Tuning a nanobody against a HicB family antitoxin

Our target is a HicB family antitoxin from a type II toxin-antitoxin system of Gammaproteobacteria. The site is a stretch of strands and loops with neighboring helices, where acidic side chains lie among hydrophobic ones.

The target sequence, possibly a single domain of the protein: MNSNILKHKGQVGSIEHDLDRGLLYGKLLFINDLVTYEAENLRALEQEFRVSVDEYLADCAAMGIEPNKPFKGSFNIRIGRELHKKLALKAAGEGLGLNEAVQLAVERFVVGEERY

The starting nanobody: DVQLVESGGGLVQPGGSLRLSCAASGFTSSLYNMGWFRQAPGKEREFIGAINLKYGIVYYAISERGRFTISRDNSKNTLYLQMNSLRPEDTAVYYCAASTRPSAISDNPYYYDYWGQGTLVTVSS

The two are predicted to dock like this:
């Protein structure tokens, strides 16, 4: 179980603490803007998180933007020369472009294929 | 309605300090969050940080770590921005902003319903 992340309507948020104030807080993850929530206990924090997600989605609609805008499906990676060579040779042998081969590898990772 | 009035701006030498104040008046019981923004000449308005008025938790823009401190008085009607180790690039108009939204602090100006007139800070020899 992933107890450090809150999930609601496809959005995720962090769980953090302020020990000096005896409070919990967090922020929405993987968005362009800072959106935070705070509470005195975990149950209340989950409720504030859900409210914050609902408001964020409504604000995106009002501003004409899509949620999760930072995820464009394109990014730069550095995997080292040896792994890069192995990937390129394997992709060529299977009739795949390098992007297609990377996408397949990423899909296996994110679909939750067990490694342990 | 809520009125926000900034004060404390002025001319200061590099390395110096200033404390800005933002006095809130009117229906301030409707406010949940207050924050500071700034706008340098030719630049977009930039988030500095904000405070959740209920819990007193302060959130800062990543770029402003260590030199600026946001606080408030016990009445919770006045917000402060303490600026230390000032540099010429801190020259800007500084704005106080307030939100009636019950749930979220944000770095997006869209989240803030009330704005002050701004106070100019000039950092120069």
């Amino acid at each position: 179980m992933n107890s450090n992340i809150l999930k609601h309507k496809g959005q995720v948020g962090s769980i953090e603490h302020d020990l000096d104030r005896g409070l919990l807080y967090g922020k929405l993850l993987f968005i362009n803007d800072l959106v935070t929530y705070e509470a005195e206990n975990l149950r209340a924090l989950e409720q504030e998180f859900r409210v914050s997600v609902d408001e964020y989605l409504a604000d995106c609609a009002a501003m004409g933007i899509e949620p999760n805008k930072p995820f464009k499906g394109s990014f730069n990676i550095r995997i080292g020369r040896e792994l890069h060579k192995k990937l390129a040779l394997k992709a060529a042998g299977e009739g795949l472009g390098l992007n297609e081969a990377v996408q397949l590898a990423v899909e296996r990772f994110v679909v939750g294929e067990e490694r342990y | 309605d809520v009125q926000l009035v900034e004060s404390g701006g002025g001319l200061v030498q590099p390395g110096g300090s200033l404390r800005l104040s933002c006095a809130a008046s009117g229906f301030t019981s409707s406010l949940y969050n207050m924050g500071w923004f700034r706008q340098a000449p030719g630049k977009e308005r930039e988030f500095i940080g904000a405070i959740n008025l209920k819990y007193g938790i302060v959130y800062y823009a990543i770029s402003e770590r260590g030199r600026f401190t946001i606080s408030r008085d016990n009445s919770k009607n006045t917000l402060y921005l303490q600026m230390n180790s000032l540099r010429p690039e801190d020259t800007a108009v500084y704005y106080c902003a307030a939100s009636t939204r019950p749930s979220a602090i944000s770095d997006n100006p869209y989240y803030y319903d009330y704005w002050g007139q701004g106070t100019l800070v000039t950092v120069s020899s």

All structures and effects on binding described here come from computation, with nothing measured in a laboratory. Residues are numbered sequentially along each chain, without an antibody numbering scheme.

The binder's CDR2 loop faces target strand residues Leu23, Tyr25 and Glu38. Its CDR3 loop runs along target Asp33 to Thr36 and reaches the helix bearing Glu55, Asp59 and Met63. Each round compares a variant with the reference, meaning the best design so far.

What happens with Y55G+I105Q, when binder Tyr55 in CDR2 rests against target Leu23, Glu38 and Glu40, and binder Ile105 in CDR3 pairs backbones with target Thr36? The variant ranks lower, and the start remains the reference. No reliable binding geometry emerges. Losing the ring's packing may contribute, but we cannot separate the two mutations.

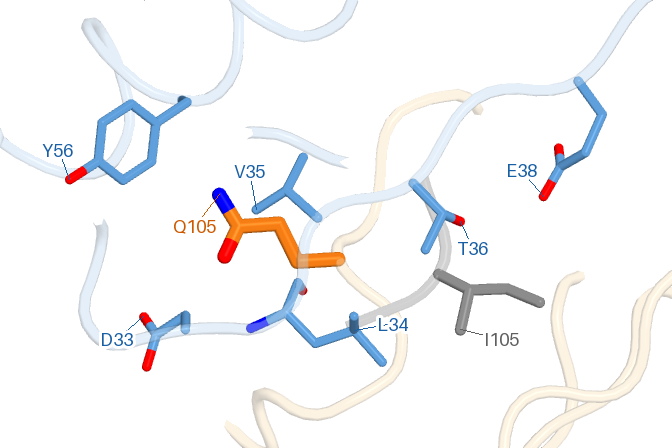
I105Q with the variant laid onto the earlier design's pose, showing the old side chain in gray, the new one in orange and target residues, including Leu34, Thr36 and Glu38, in blue. Each close-up shows one of several predicted models, with close polar atoms joined by dashes; the text goes by what most predictions agree on, which may be fewer bonds.

How about Y55F, which removes just the hydroxyl from the ring lying on target Leu23, Glu38 and Glu40? The ranking hardly moves, so tyrosine stays. Phenylalanine covers the same residues, although binder Ile105 loses its backbone pairing with target Thr36 and binder Tyr110 its packing against target Asp59. The hydroxyl appears dispensable.

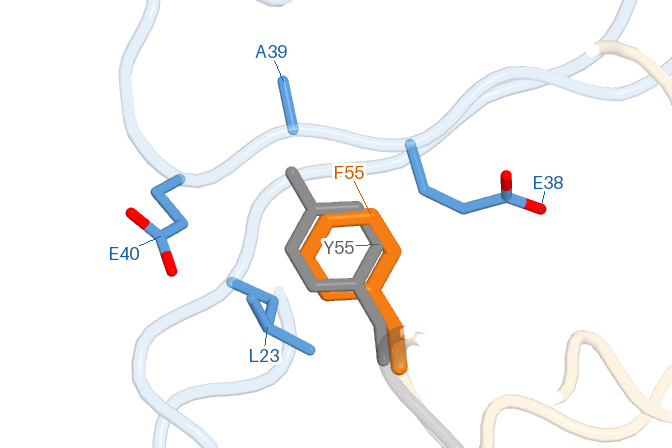
Y55F beside target Leu23, Glu38, Ala39 and Glu40.

Does A104G matter, given that binder Ala104 in CDR3 only grazes target Val35 and Thr36? It is predicted to stabilize the complex greatly, and it enters the reference. Gly104 merely brushes target Thr36 and Glu38, so its contacts do not explain the gain. Perhaps glycine, with no side chain and more backbone freedom, lets the loop settle against the strand.

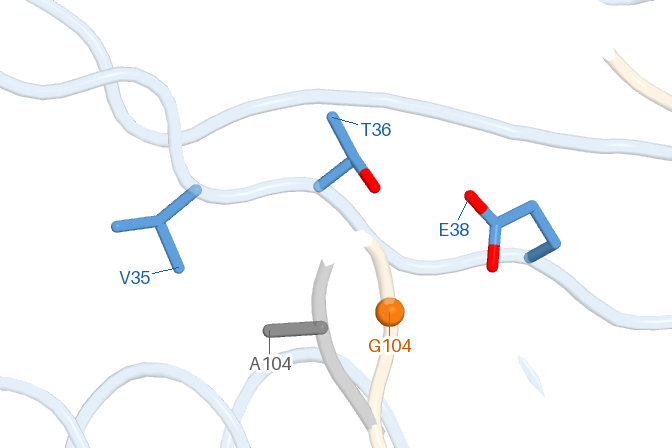
A104G with target Val35, Thr36 and Glu38.

Binder Tyr110 in CDR3 leans on Asp59 and Met63 of the target helix, so what do we expect from Y110S? This variant ranks lower, and we keep tyrosine. Serine makes no lasting contact with the target. It still offers a hydroxyl, but is probably too short to reach the surface that the ring covers.

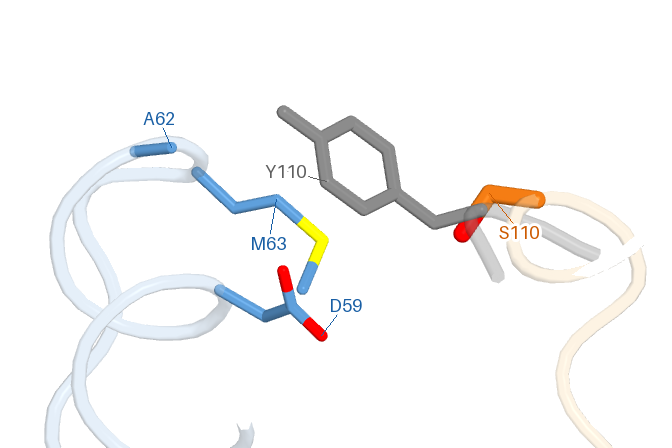
A close view of Y110S and target Asp59, Ala62 and Met63.

Where does Y55P land? In the current reference, binder Tyr55 lies against target Leu23, Glu38, Ala39 and Glu40, and its backbone hydrogen bonds to target Arg21. Proline ranks far lower and is set aside. The binder can no longer be placed with confidence, plausibly because proline both removes the aromatic surface and restricts the shape of CDR2.

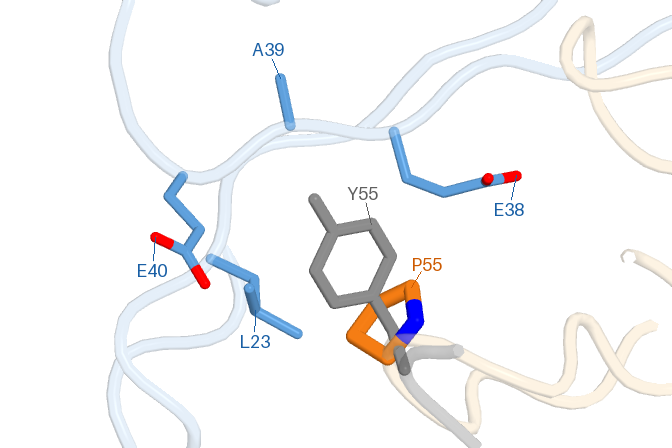
Y55P shown with target Leu23, Glu38, Ala39 and Glu40.

What follows from Y111L, at a CDR3 tyrosine that only skims target Val35, Glu55, Tyr56 and Asp59? The result is about level, and the reference stands. Leucine packs against target Asp59 and binder Asn108 reaches target Met63, while binder Ser103 and Ser106 lose their hydrogen bonds to the target. The gains and losses may roughly cancel.

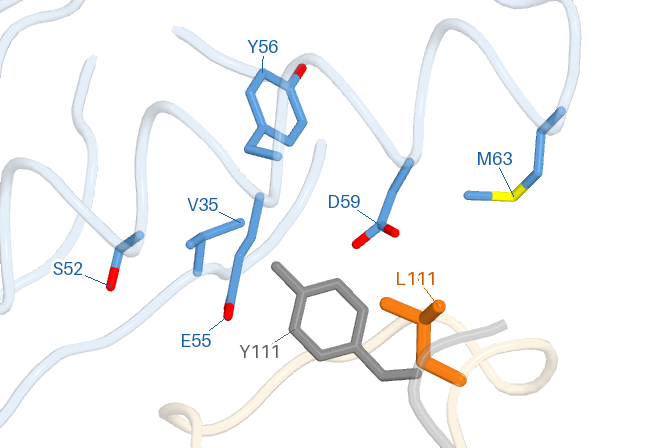
Y111L with target residues including Val35, Glu55, Tyr56 and Asp59.

Binder Arg101 in CDR3 forms a salt bridge with target Asp59, so how does R101H fare? It is predicted to destabilize the complex severely, and arginine is retained. His101 finds no stable partner on the target. Being shorter and mostly uncharged at neutral pH, histidine probably cannot replace arginine beside this acidic helix.

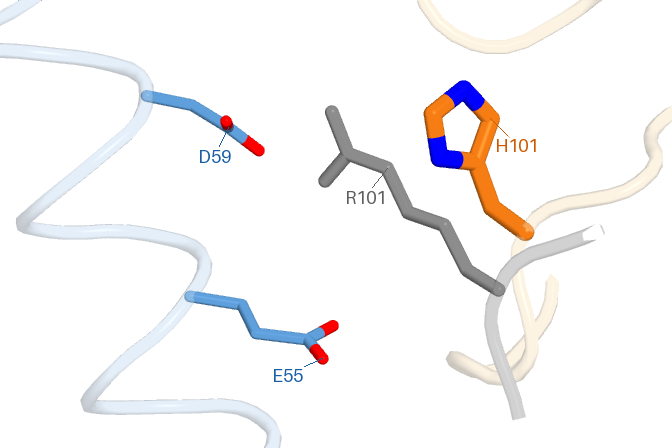
R101H with target Glu55 and Asp59.

What does S103G do, where the binder's CDR3 serine hydrogen bonds to target Glu55? It ranks below the reference and is dropped. Gly103 makes only glancing contact with target Glu38, and binder Tyr55 slips off target Ala39. The likely cost is the missing hydroxyl, a good hydrogen bond donor for a carboxylate.

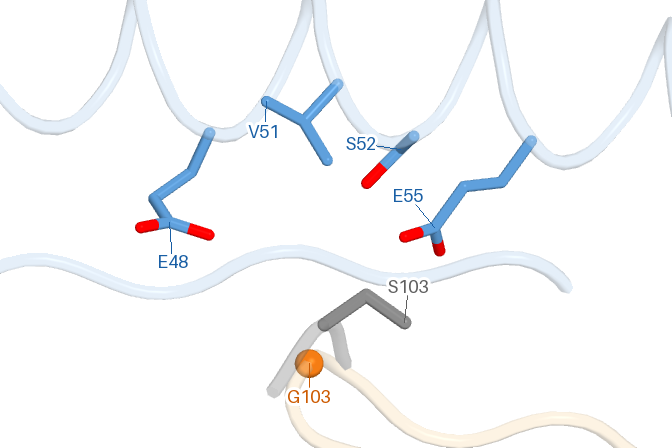
S103G alongside target Glu48, Val51, Ser52 and Glu55.

How should we rank P102K+D107W, both in CDR3? Binder Pro102 scarcely meets target Glu48, while binder Asp107 packs against target Asp33 and Leu34, close to the former's negative charge and hydrogen bonded to the latter's backbone. The pair ranks lower, leaving the reference as it is. Lys102 holds no consistent contact, and Trp107 keeps the packing without the hydrogen bonds. Losing those bonds or the stiffness of proline could be responsible.

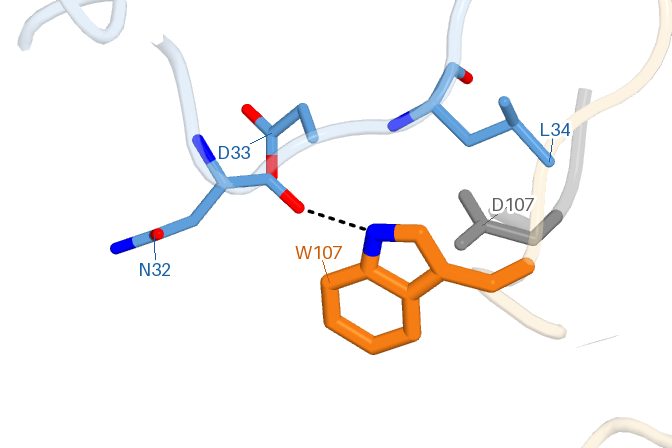
D107W beside target Asn32, Asp33 and Leu34.

What about I105K, at the binder isoleucine that lies on target Thr36 and pairs with its backbone? The ranking falls steeply, so isoleucine stays. Lysine gains a salt bridge with target Glu38 and still hydrogen bonds to Thr36, but the backbone pairing disappears, as does that between binder Asp107 and target Leu34. An added charge pair apparently cannot make up for disturbing the loop's alignment along the strand.

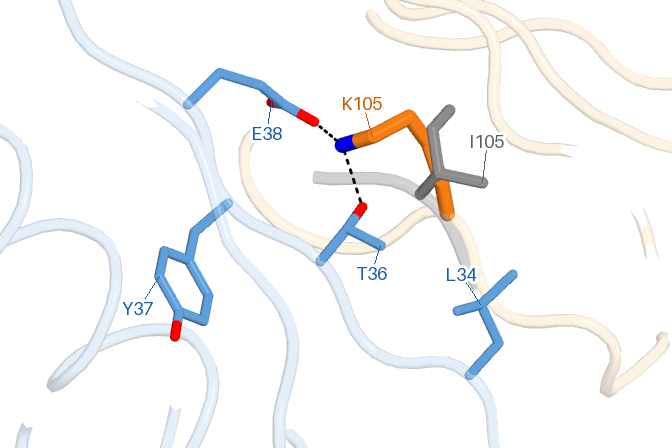
A close view of I105K and target Leu34, Thr36, Tyr37 and Glu38.

And what of I57R, where the binder's CDR2 isoleucine sits against target Leu23 and Glu38? This variant ranks higher, and I57R joins A104G in the reference. Arg57 forms a salt bridge with target Asp18 and both packs against and hydrogen bonds to target Tyr25; binder Arg101 also gains packing on target Glu55. These additions seem to outweigh the nearby positive charge of target Arg21.

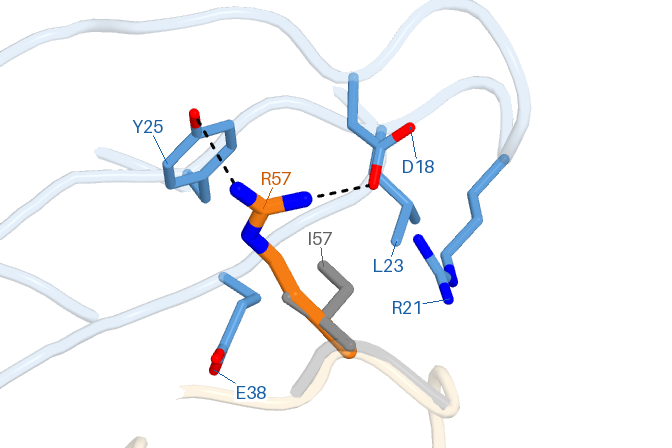
I57R with target Asp18, Arg21, Leu23, Tyr25 and Glu38.

How does R57H compare, replacing the arginine that now engages target Asp18 and Tyr25 beside Arg21? It is predicted to destabilize the complex greatly, and we keep Arg57. Histidine stays against Tyr25 and hydrogen bonds to Arg21, but the salt bridge is gone, along with some packing elsewhere, including binder Tyr59 on target Glu38. This suggests that arginine's value lies in carrying a positive charge as far as Asp18.

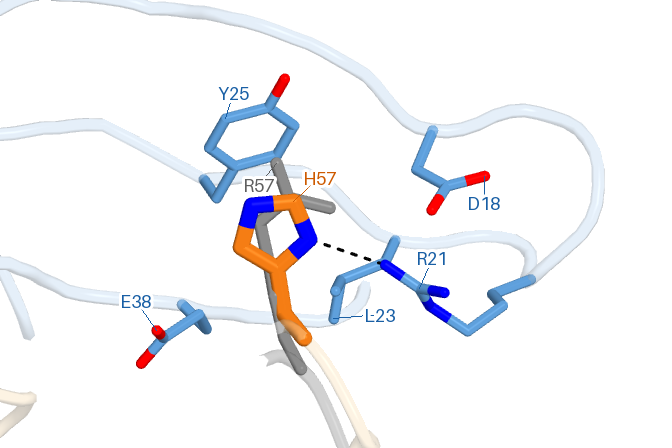
R57H with target Asp18, Arg21, Leu23, Tyr25 and Glu38.

What comes of Y55G+D107R, with binder Tyr55 covering the target patch around Leu23 and Glu38, and binder Asp107 bonded to target Leu34 next to Asp33? The combination ranks far lower and is discarded. The binder docks differently: Arg107 forms salt bridges with target Asp33 and Asp59 and meets Met63, while Gly55 just grazes target Glu48. Attractive charge pairs can thus accompany a poorer prediction, although neither mutation can take the blame alone.

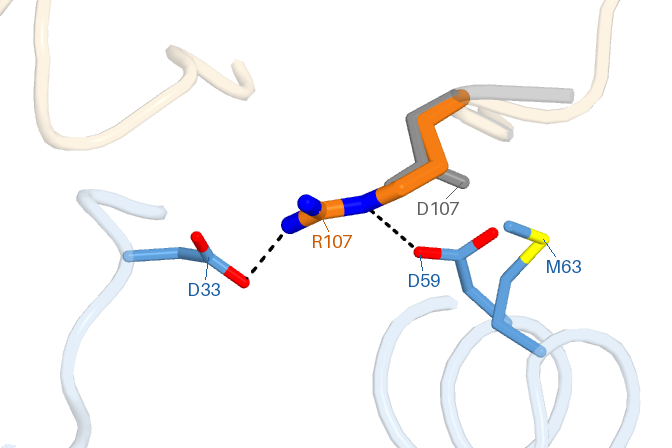
D107R with target Asp33, Asp59 and Met63, the old binder laid onto the new pose.

Where would you put Y55F+Y59R? Binder Tyr55 covers that same patch, and binder Tyr59, also in CDR2, lies across target Thr36 and Glu38 and hydrogen bonds to the latter. The variant ranks far below the reference, which is kept. Its placement is too uncertain to read contacts from. Since Y55F alone is about neutral in an earlier background, suspicion falls on Y59R, which removes a ring from the strand surface.

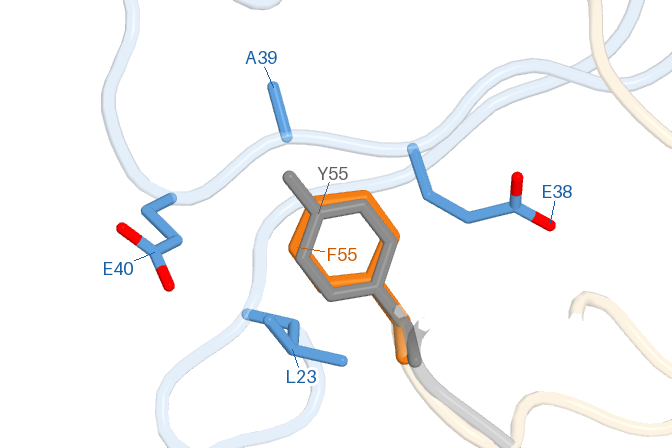
This round's Y55F, shown with target Leu23, Glu38, Ala39 and Glu40.

What do we get from Y55W+D107S, again changing the tyrosine on target Leu23, Glu38, Ala39 and Glu40 and the aspartate beside target Asp33 and Leu34? Together they are predicted to stabilize the complex, and both enter the reference. Trp55 covers Leu23, Glu38 and Glu40, with a backbone hydrogen bond to target Arg21. Ser107 preserves the hydrogen bonds to Leu34 without putting a negative charge near Asp33. Elsewhere, binder Tyr59 gains target Tyr25 and binder Asn108 gains target Met63, while binder Gly104 and Ser106 lose hydrogen bonds to the target backbone. A broader ring, relief of repulsion, or both may explain the gain.

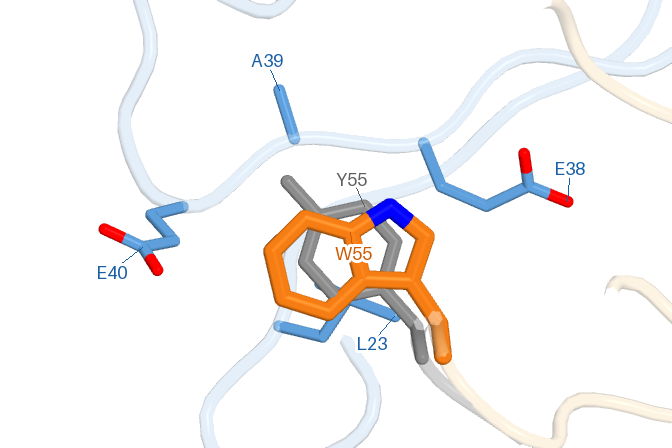
Y55W alongside target Leu23, Glu38, Ala39 and Glu40.

How does R101Q perform, putting a neutral amide where the binder's arginine pairs with target Asp59? It ranks lower, so Arg101 remains. Glutamine only brushes target Glu55; binder Gly104 regains backbone pairing with target Thr36, and binder Trp55 loses its bond to target Arg21. As with histidine, the missing salt bridge is the likeliest cause.

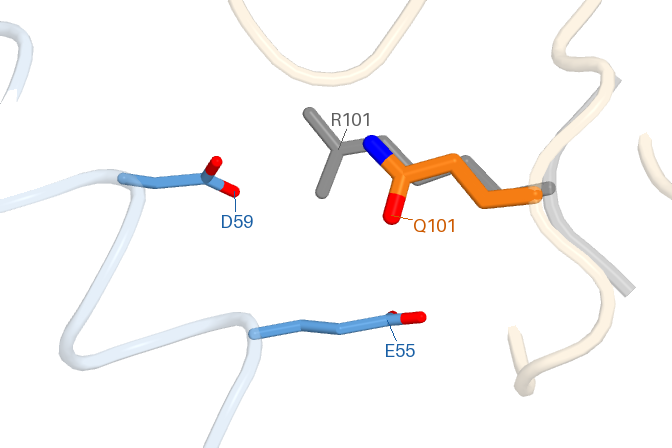
A close view of R101Q and target Glu55 and Asp59.

The best design overall is therefore Y55W+I57R+A104G+D107S, which ranks far higher than the start and has a confidently predicted interface.

Its sequence: DVQLVESGGGLVQPGGSLRLSCAASGFTSSLYNMGWFRQAPGKEREFIGAINLKWGRVYYAISERGRFTISRDNSKNTLYLQMNSLRPEDTAVYYCAASTRPSGISSNPYYYDYWGQGTLVTVSS

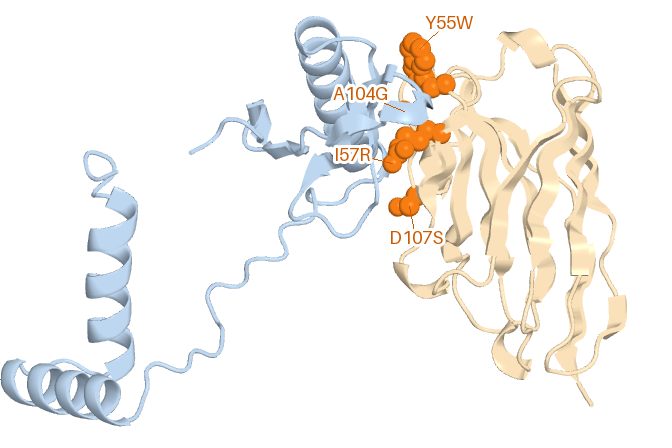
The whole final complex, with the target pale blue, the binder pale orange and the side chains that differ from the start as orange spheres.

So what does this target want from a binder? In CDR2, the predictions favor an aromatic ring at position 55 over target Leu23, Glu38 and Glu40, and arginine at 57 reaching target Asp18 and Tyr25. They probably also favor tyrosine at 59, which joins binder Asn52 in hydrogen bonding to target Glu38.

In CDR3, they favor a backbone aligned with target Leu34 and Thr36, with glycine at 104, isoleucine at 105 and a small hydrogen bonding residue at 107, though serine there is supported only together with Trp55. Facing the helix, they favor binder Arg101 for target Asp59, binder Ser103 for target Glu55, and binder Tyr110 against target Asp59, Ala62 and Met63. Position 111 accepts either tyrosine or leucine.

The predictions argue against proline at binder position 55, histidine at 57, lysine at 105, loss of the charge at 101, and trimming the side chains at 103 or 110. On this acidic surface, an added positive charge appears to help where it reaches a carboxylate while leaving the backbone pairing and aromatic packing in place.